The target was the 23S rRNA (guanosine-2'-O-)-methyltransferase RlmB from Micrococcales.

Target sequence: MPELTITSPSNPRLKHVNALRRRRERDNSGLTLIDGFEELSLAIHAGVHPRTLFWCPELMAPEATSIVSDARATGAETIRLSRNAFEKIAYREGPDGVLAIVPGLHRNLTDLHPTNTTFTLIAQAVEKPGNLGAMLRTCDAAGVDAFIAADPVTDWGNPNLIRSSKGTVFSVPVAADPTEATLEWITENNIALIATTPDTDTLHTDIDYTGPIAIAVGTEKTGLDQRMLAAATHRVRIPMHGHANSLNVSTSAAIVIYEAVRQRAATH

Starting nanobody sequence: QLQLVESGGGLVQAGGSLRLSCTASGSTDFWGWFRQGPGKEREFVAYIILIVGIAYYADSVKGRFTISRDNAKNTLYLQMNSLKSEDTAVYYCAAIRPSRRWRFVWGKGTRVTVSS

All structures and binding outcomes here were computed, so they are plausible estimates rather than measurements.

The first variant carried Y47G, at the start of the binder's second complementarity-determining region (CDR2), with residues numbered sequentially along each chain. Of the two, the parent sequence and the variant, the parent was predicted to be by far the better binder. Y47 had rested against target R262, and with glycine there the binder could not be placed reliably. Losing the ring probably removed support for that arginine and may also have loosened the binder's backbone. The swap was dropped.

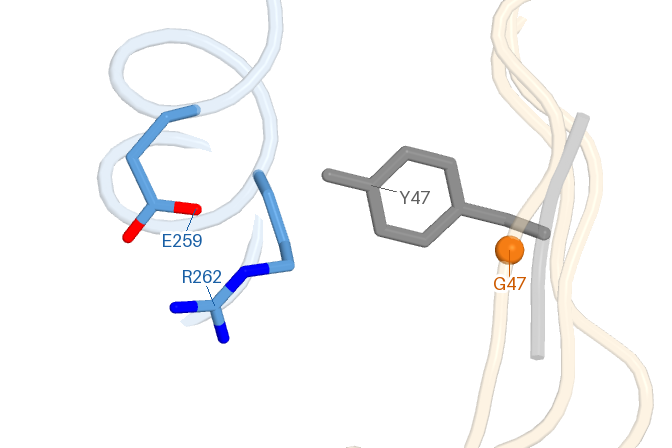
Y47G beside target E259 and R262, with the old side chain in gray, the new residue in orange and the target residues in blue. Dashes in these pictures mark polar contacts in a single prediction; only those that persist from model to model count as bonds in the text.

In the presence of D29W, in CDR1, predicted binding appeared greatly diminished. The small aspartate had lain against target A141, whereas the tryptophan variant had no dependable binding position. The indole may have been too bulky for the site, though there were no contacts to confirm this. D29 was retained.

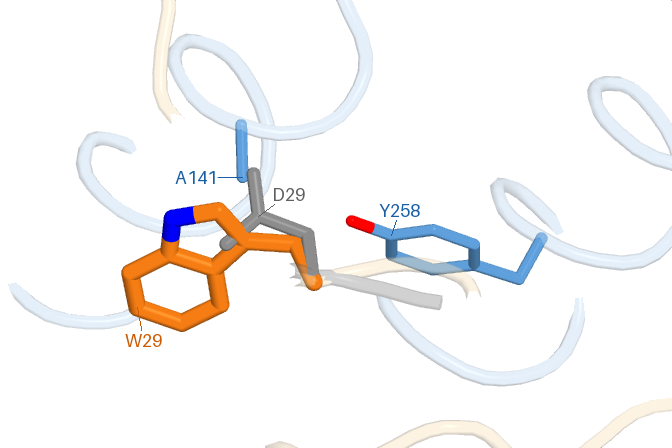
D29W with target A141 and Y258.

With F30L/V52I/I54Y, spanning CDR1 and CDR2, the modelled complex seemed more tightly bound. L30 kept the phenylalanine's contacts with target Y258 and R262, the longer I52 reached target I255 as well as A254, and Y54 stayed against I255. Nearby, binder Y56 left I255 and formed a hydrogen bond to target T205, while binder D29 shifted from target A141 to Y258. The fit along the target's C-terminal helix may have improved, but no single swap could be credited. This variant became the parent sequence.

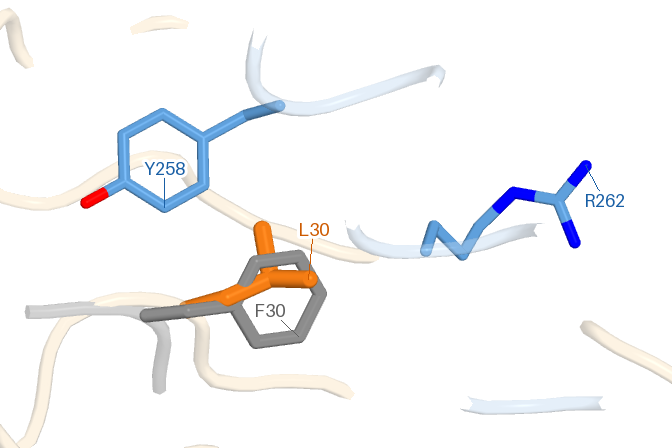
F30L with target Y258 and R262.

L50V/R101D/W102Y, with one swap in CDR2 and two in CDR3, was predicted to be neutral for binding. Neither residue at position 50 engaged the target steadily. D101 gave up the arginine's salt bridge to target D145 and only grazed H268. Y102 preserved the tryptophan's packing against target F119, V261 and R264 and its hydrogen bond to the A142 backbone, losing H268 but adding a bond to the G143 backbone. These changes either balanced or mattered little, and the parent sequence was kept.

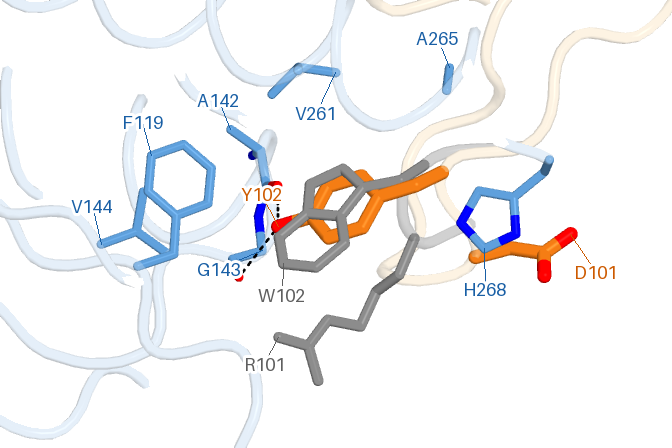
W102Y and R101D among target residues including F119, A142, G143, V261 and H268.

For L30I/Y54H/R103L, with one swap in each CDR, the predicted outcome was a large loss of affinity. In the parent sequence, L30 lay against target Y258 and R262, Y54 against I255, and R103 only brushed A265. The variant yielded no trustworthy complex. Branching closer to the backbone at 30, a smaller polar ring at 54 or the lost charge at 103 could each have contributed. None was carried forward.

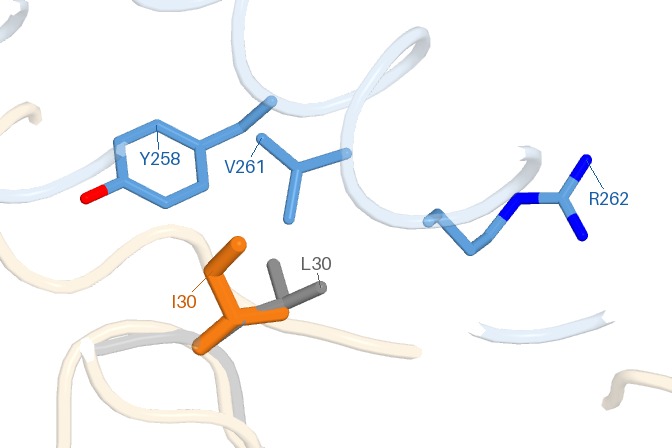
L30I near target Y258, V261 and R262, with the variant superimposed on the parent's pose.

Between the parent sequence and the CDR3 variant P98A, neither was predicted to be the better binder. Proline had made no lasting contact, and alanine only skimmed target A141, although binder I96 picked up a contact with target V261. The proline ring apparently contributed little in this setting. The parent sequence stood.

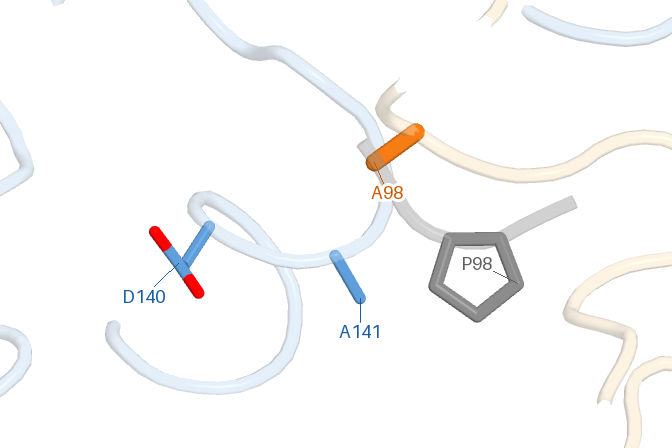
P98A near target D140 and A141, with the parent superimposed on the variant's pose.

In the presence of R101K, also in CDR3, predicted binding appeared unaffected. Lysine kept the positive charge but lost the salt bridge to target D145 and found no stable partner. Together with the earlier variant containing R101D, this suggested that the bridge was dispensable, as ion pairs open to water often are. R101 stayed.

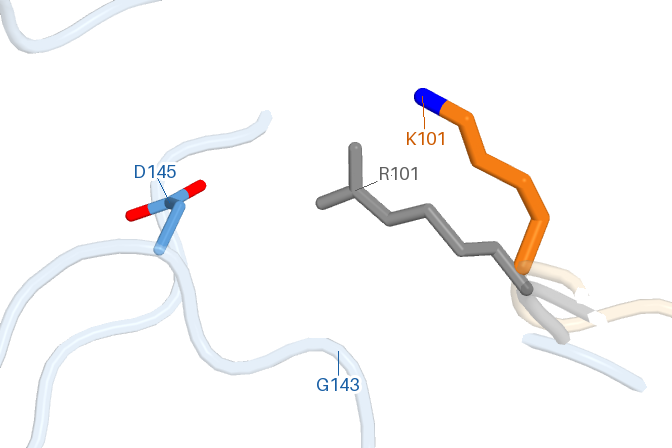
R101K with target G143 and D145.

With I51E, in CDR2, the computed complex seemed more tightly bound. Isoleucine had simply leaned on target T138, in a second helix at the site, whereas glutamate formed a hydrogen bond to it. A carboxylate can accept a bond from the threonine hydroxyl, which a hydrocarbon cannot, and this plausibly explained the gain. E51 joined the parent sequence.

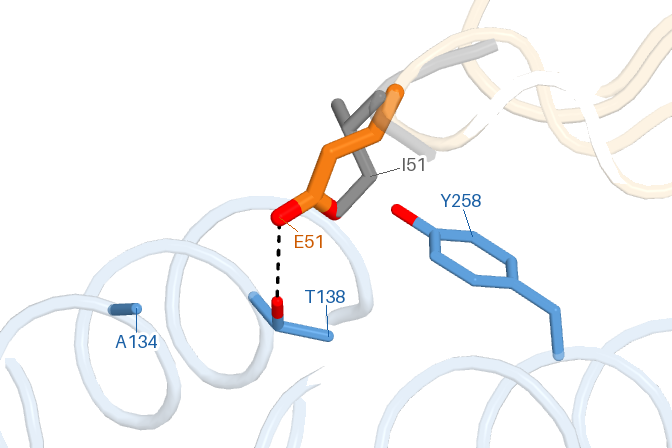
I51E with target A134, T138 and Y258.

I96Q, near the start of CDR3, was predicted to be unfavorable for binding. Glutamine kept the isoleucine's contact with target V261 and added hydrogen bonds to the backbone of A141 and A142. Elsewhere, binder W102 lost its own bond to A142, and E51 exchanged its bond to target T138 for a salt bridge with R137. Binder L30 moved from target R262 to V261, and D29 gained a bond to target Y258. The new polar contacts apparently did not repay those displaced, or the cost of taking an amide out of water. I96 was retained.

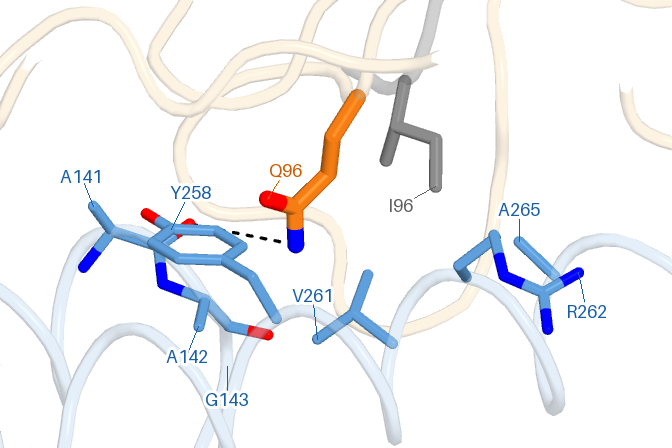
I96Q among target residues including A141, A142, Y258 and V261.

For S99R, in the middle of CDR3, the predicted outcome was a gain of affinity. Serine had scarcely reached target A142 and G143. The long, positive arginine formed a salt bridge with target D140, and its backbone made a hydrogen bond to that of A141. These contacts probably anchored the loop at the end of that helix. The swap was carried forward.

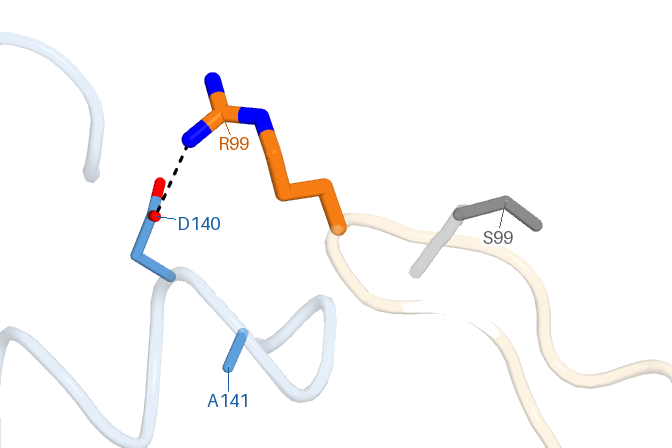
S99R near target D140 and A141, with the parent superimposed on the variant's pose.

Of the parent sequence and I52V/Y54F/R99S, the parent was predicted to bind better. In CDR2, the shorter V52 touched target T251 instead of A254 and I255, while F54 kept I255 and added H204 and I238. In CDR3, serine lost the links to target D140 and A141. Undoing the preceding gain was a likely cause, although the other swaps were not tested alone. All three were discarded.

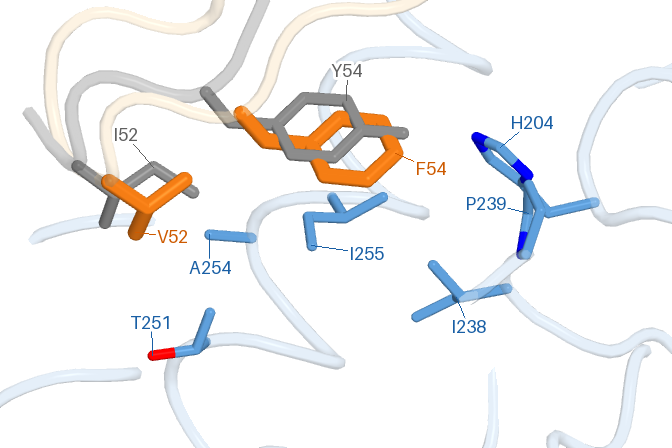
Y54F and I52V with target H204, I238, P239, T251, A254 and I255.

In the presence of W102K, in CDR3, predicted binding appeared greatly enhanced. Tryptophan had covered target F119, V261, R264 and A265 and made hydrogen bonds to A142 and H268, yet lysine made only glancing contact with R264 and A265. These local contacts did not explain the gain. Elsewhere, binder P98 settled against target A142 and V261 and binder L30 also reached V261, although R99 lost its backbone bond to target A141. Removing the bulky indole may have let the loops seat more closely. This variant became the parent sequence.

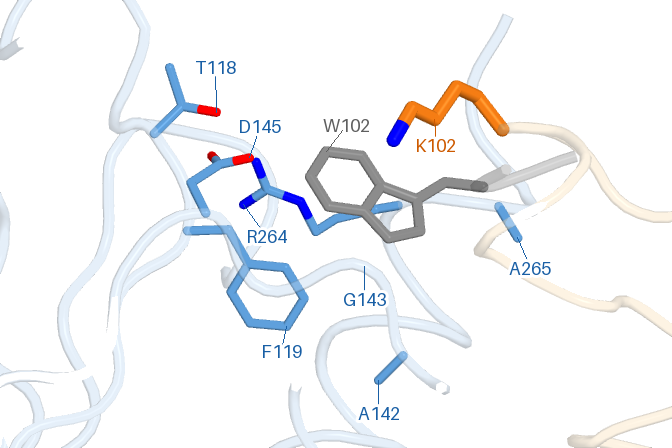
W102K among target residues including F119, A142, D145, R264 and A265.

With Y54W, in CDR2, the modelled complex seemed just as tightly bound. Both rings rested on target I255, and the larger one gained no further partner. Tyrosine presumably already covered the useful nonpolar surface, and it was kept.

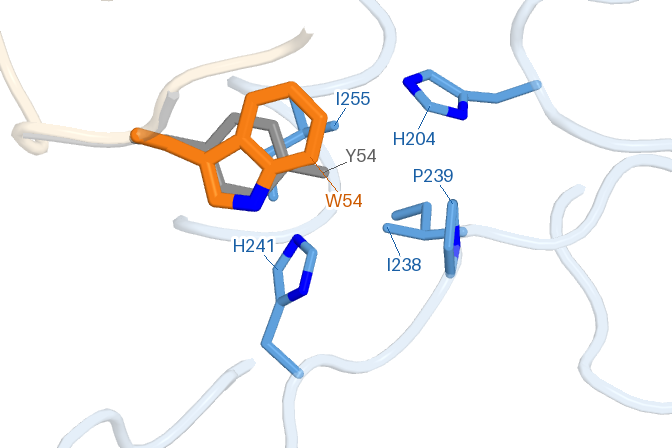
Y54W with target H204, I238, P239, H241 and I255.

P98V, in CDR3, was unfavorable for predicted binding. Proline now touched both target A142 and V261, whereas valine reached only A142. The lost packing, or a less constrained backbone, could account for the decline. P98A had been neutral, but it was tested before W102K brought the proline against the target, so the value of this position seemed to depend on its surroundings. P98 stayed.

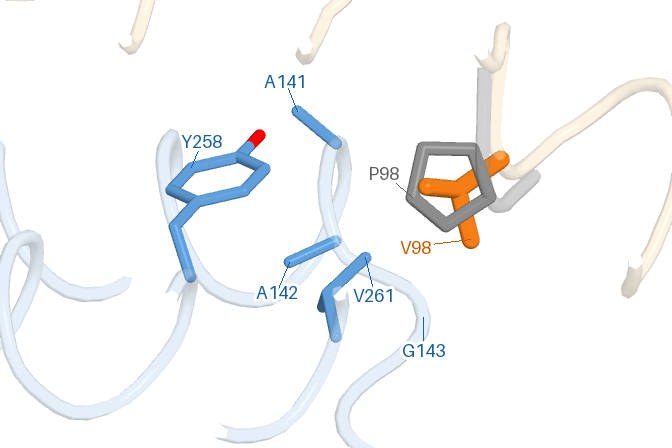
P98V with target A141, A142, G143, Y258 and V261.

For D29I/R99S/F104M, in CDR1 and CDR3, the predicted outcome was a large loss of affinity. I29 lay against target Y258 much as aspartate had, but S99 gave up the arginine's hold on target D140 and A141. F104 had spread across target R262, A265 and A266, with a backbone hydrogen bond to A265, whereas the flexible methionine hardly met R262 and A265. Binder L30 lost target V261 and P98 lost both its partners, while I96 moved onto V261 and A265. CDR3 seemed to have shifted after losing two anchors, though the blame could not be apportioned. The variant was dropped.

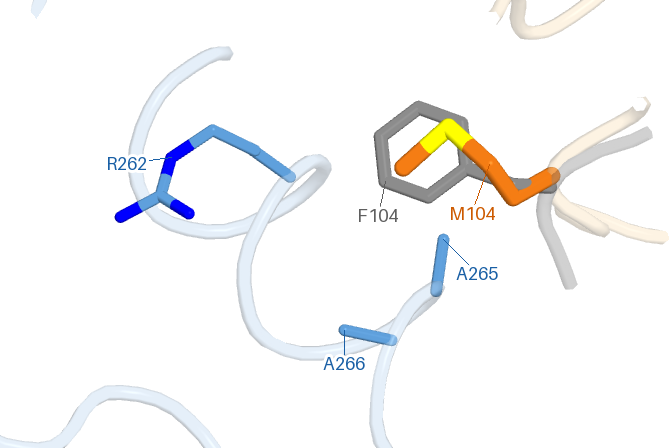
F104M with target R262, A265 and A266.

Between the parent sequence and the CDR3 variant R103K, neither was expected to bind better. Arginine had lain along target T267 and H268, donating hydrogen bonds to their backbone. Lysine bonded to T267 and the R264 backbone and touched A265. Either long, positive donor apparently suited this end of the target chain, and R103 was retained.

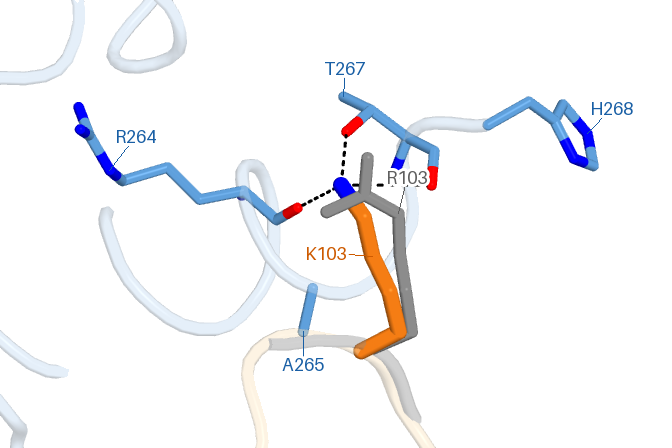
R103K with target R264, A265, T267 and H268.

The best design overall carried F30L/I51E/V52I/I54Y/S99R/W102K. It was predicted to bind far better than the starting nanobody, and its interface was modelled with confidence.

Final sequence: QLQLVESGGGLVQAGGSLRLSCTASGSTDLWGWFRQGPGKEREFVAYIILEIGYAYYADSVKGRFTISRDNAKNTLYLQMNSLKSEDTAVYYCAAIRPRRRKRFVWGKGTRVTVSS

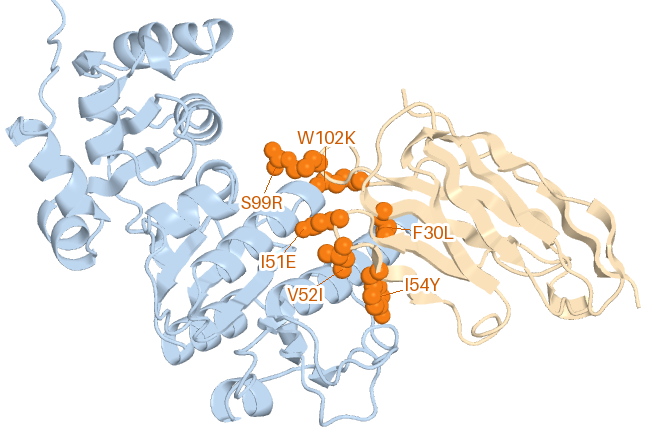
The final complex, with the target in pale blue, the binder in pale orange and the side chains that differ from the start as orange spheres.

The predictions favored a binder that covered the target's C-terminal helix with nonpolar and aromatic side chains. Binder L30 and I49 met target Y258, I52 met A254, a ring at 54 met I255, and L30 and P98 shared V261. The rings of binder F44, Y47 and F104 gathered at target R262, with Y47 also bonding to E259. Around this core, the predictions favored matched polar partners: an acceptor at 51 for target T138 and arginine at 99 for target D140. Binder Y56 bonded to target T205, and either arginine or lysine served at 103. Lysine was strongly preferred to tryptophan at 102, despite touching less of the target, while the salt bridge from 101 seemed optional. The swaps to avoid were glycine at 47, tryptophan at 29, glutamine at 96 and valine in place of an engaged P98, along with the L30I/Y54H/R103L combination and those that removed R99.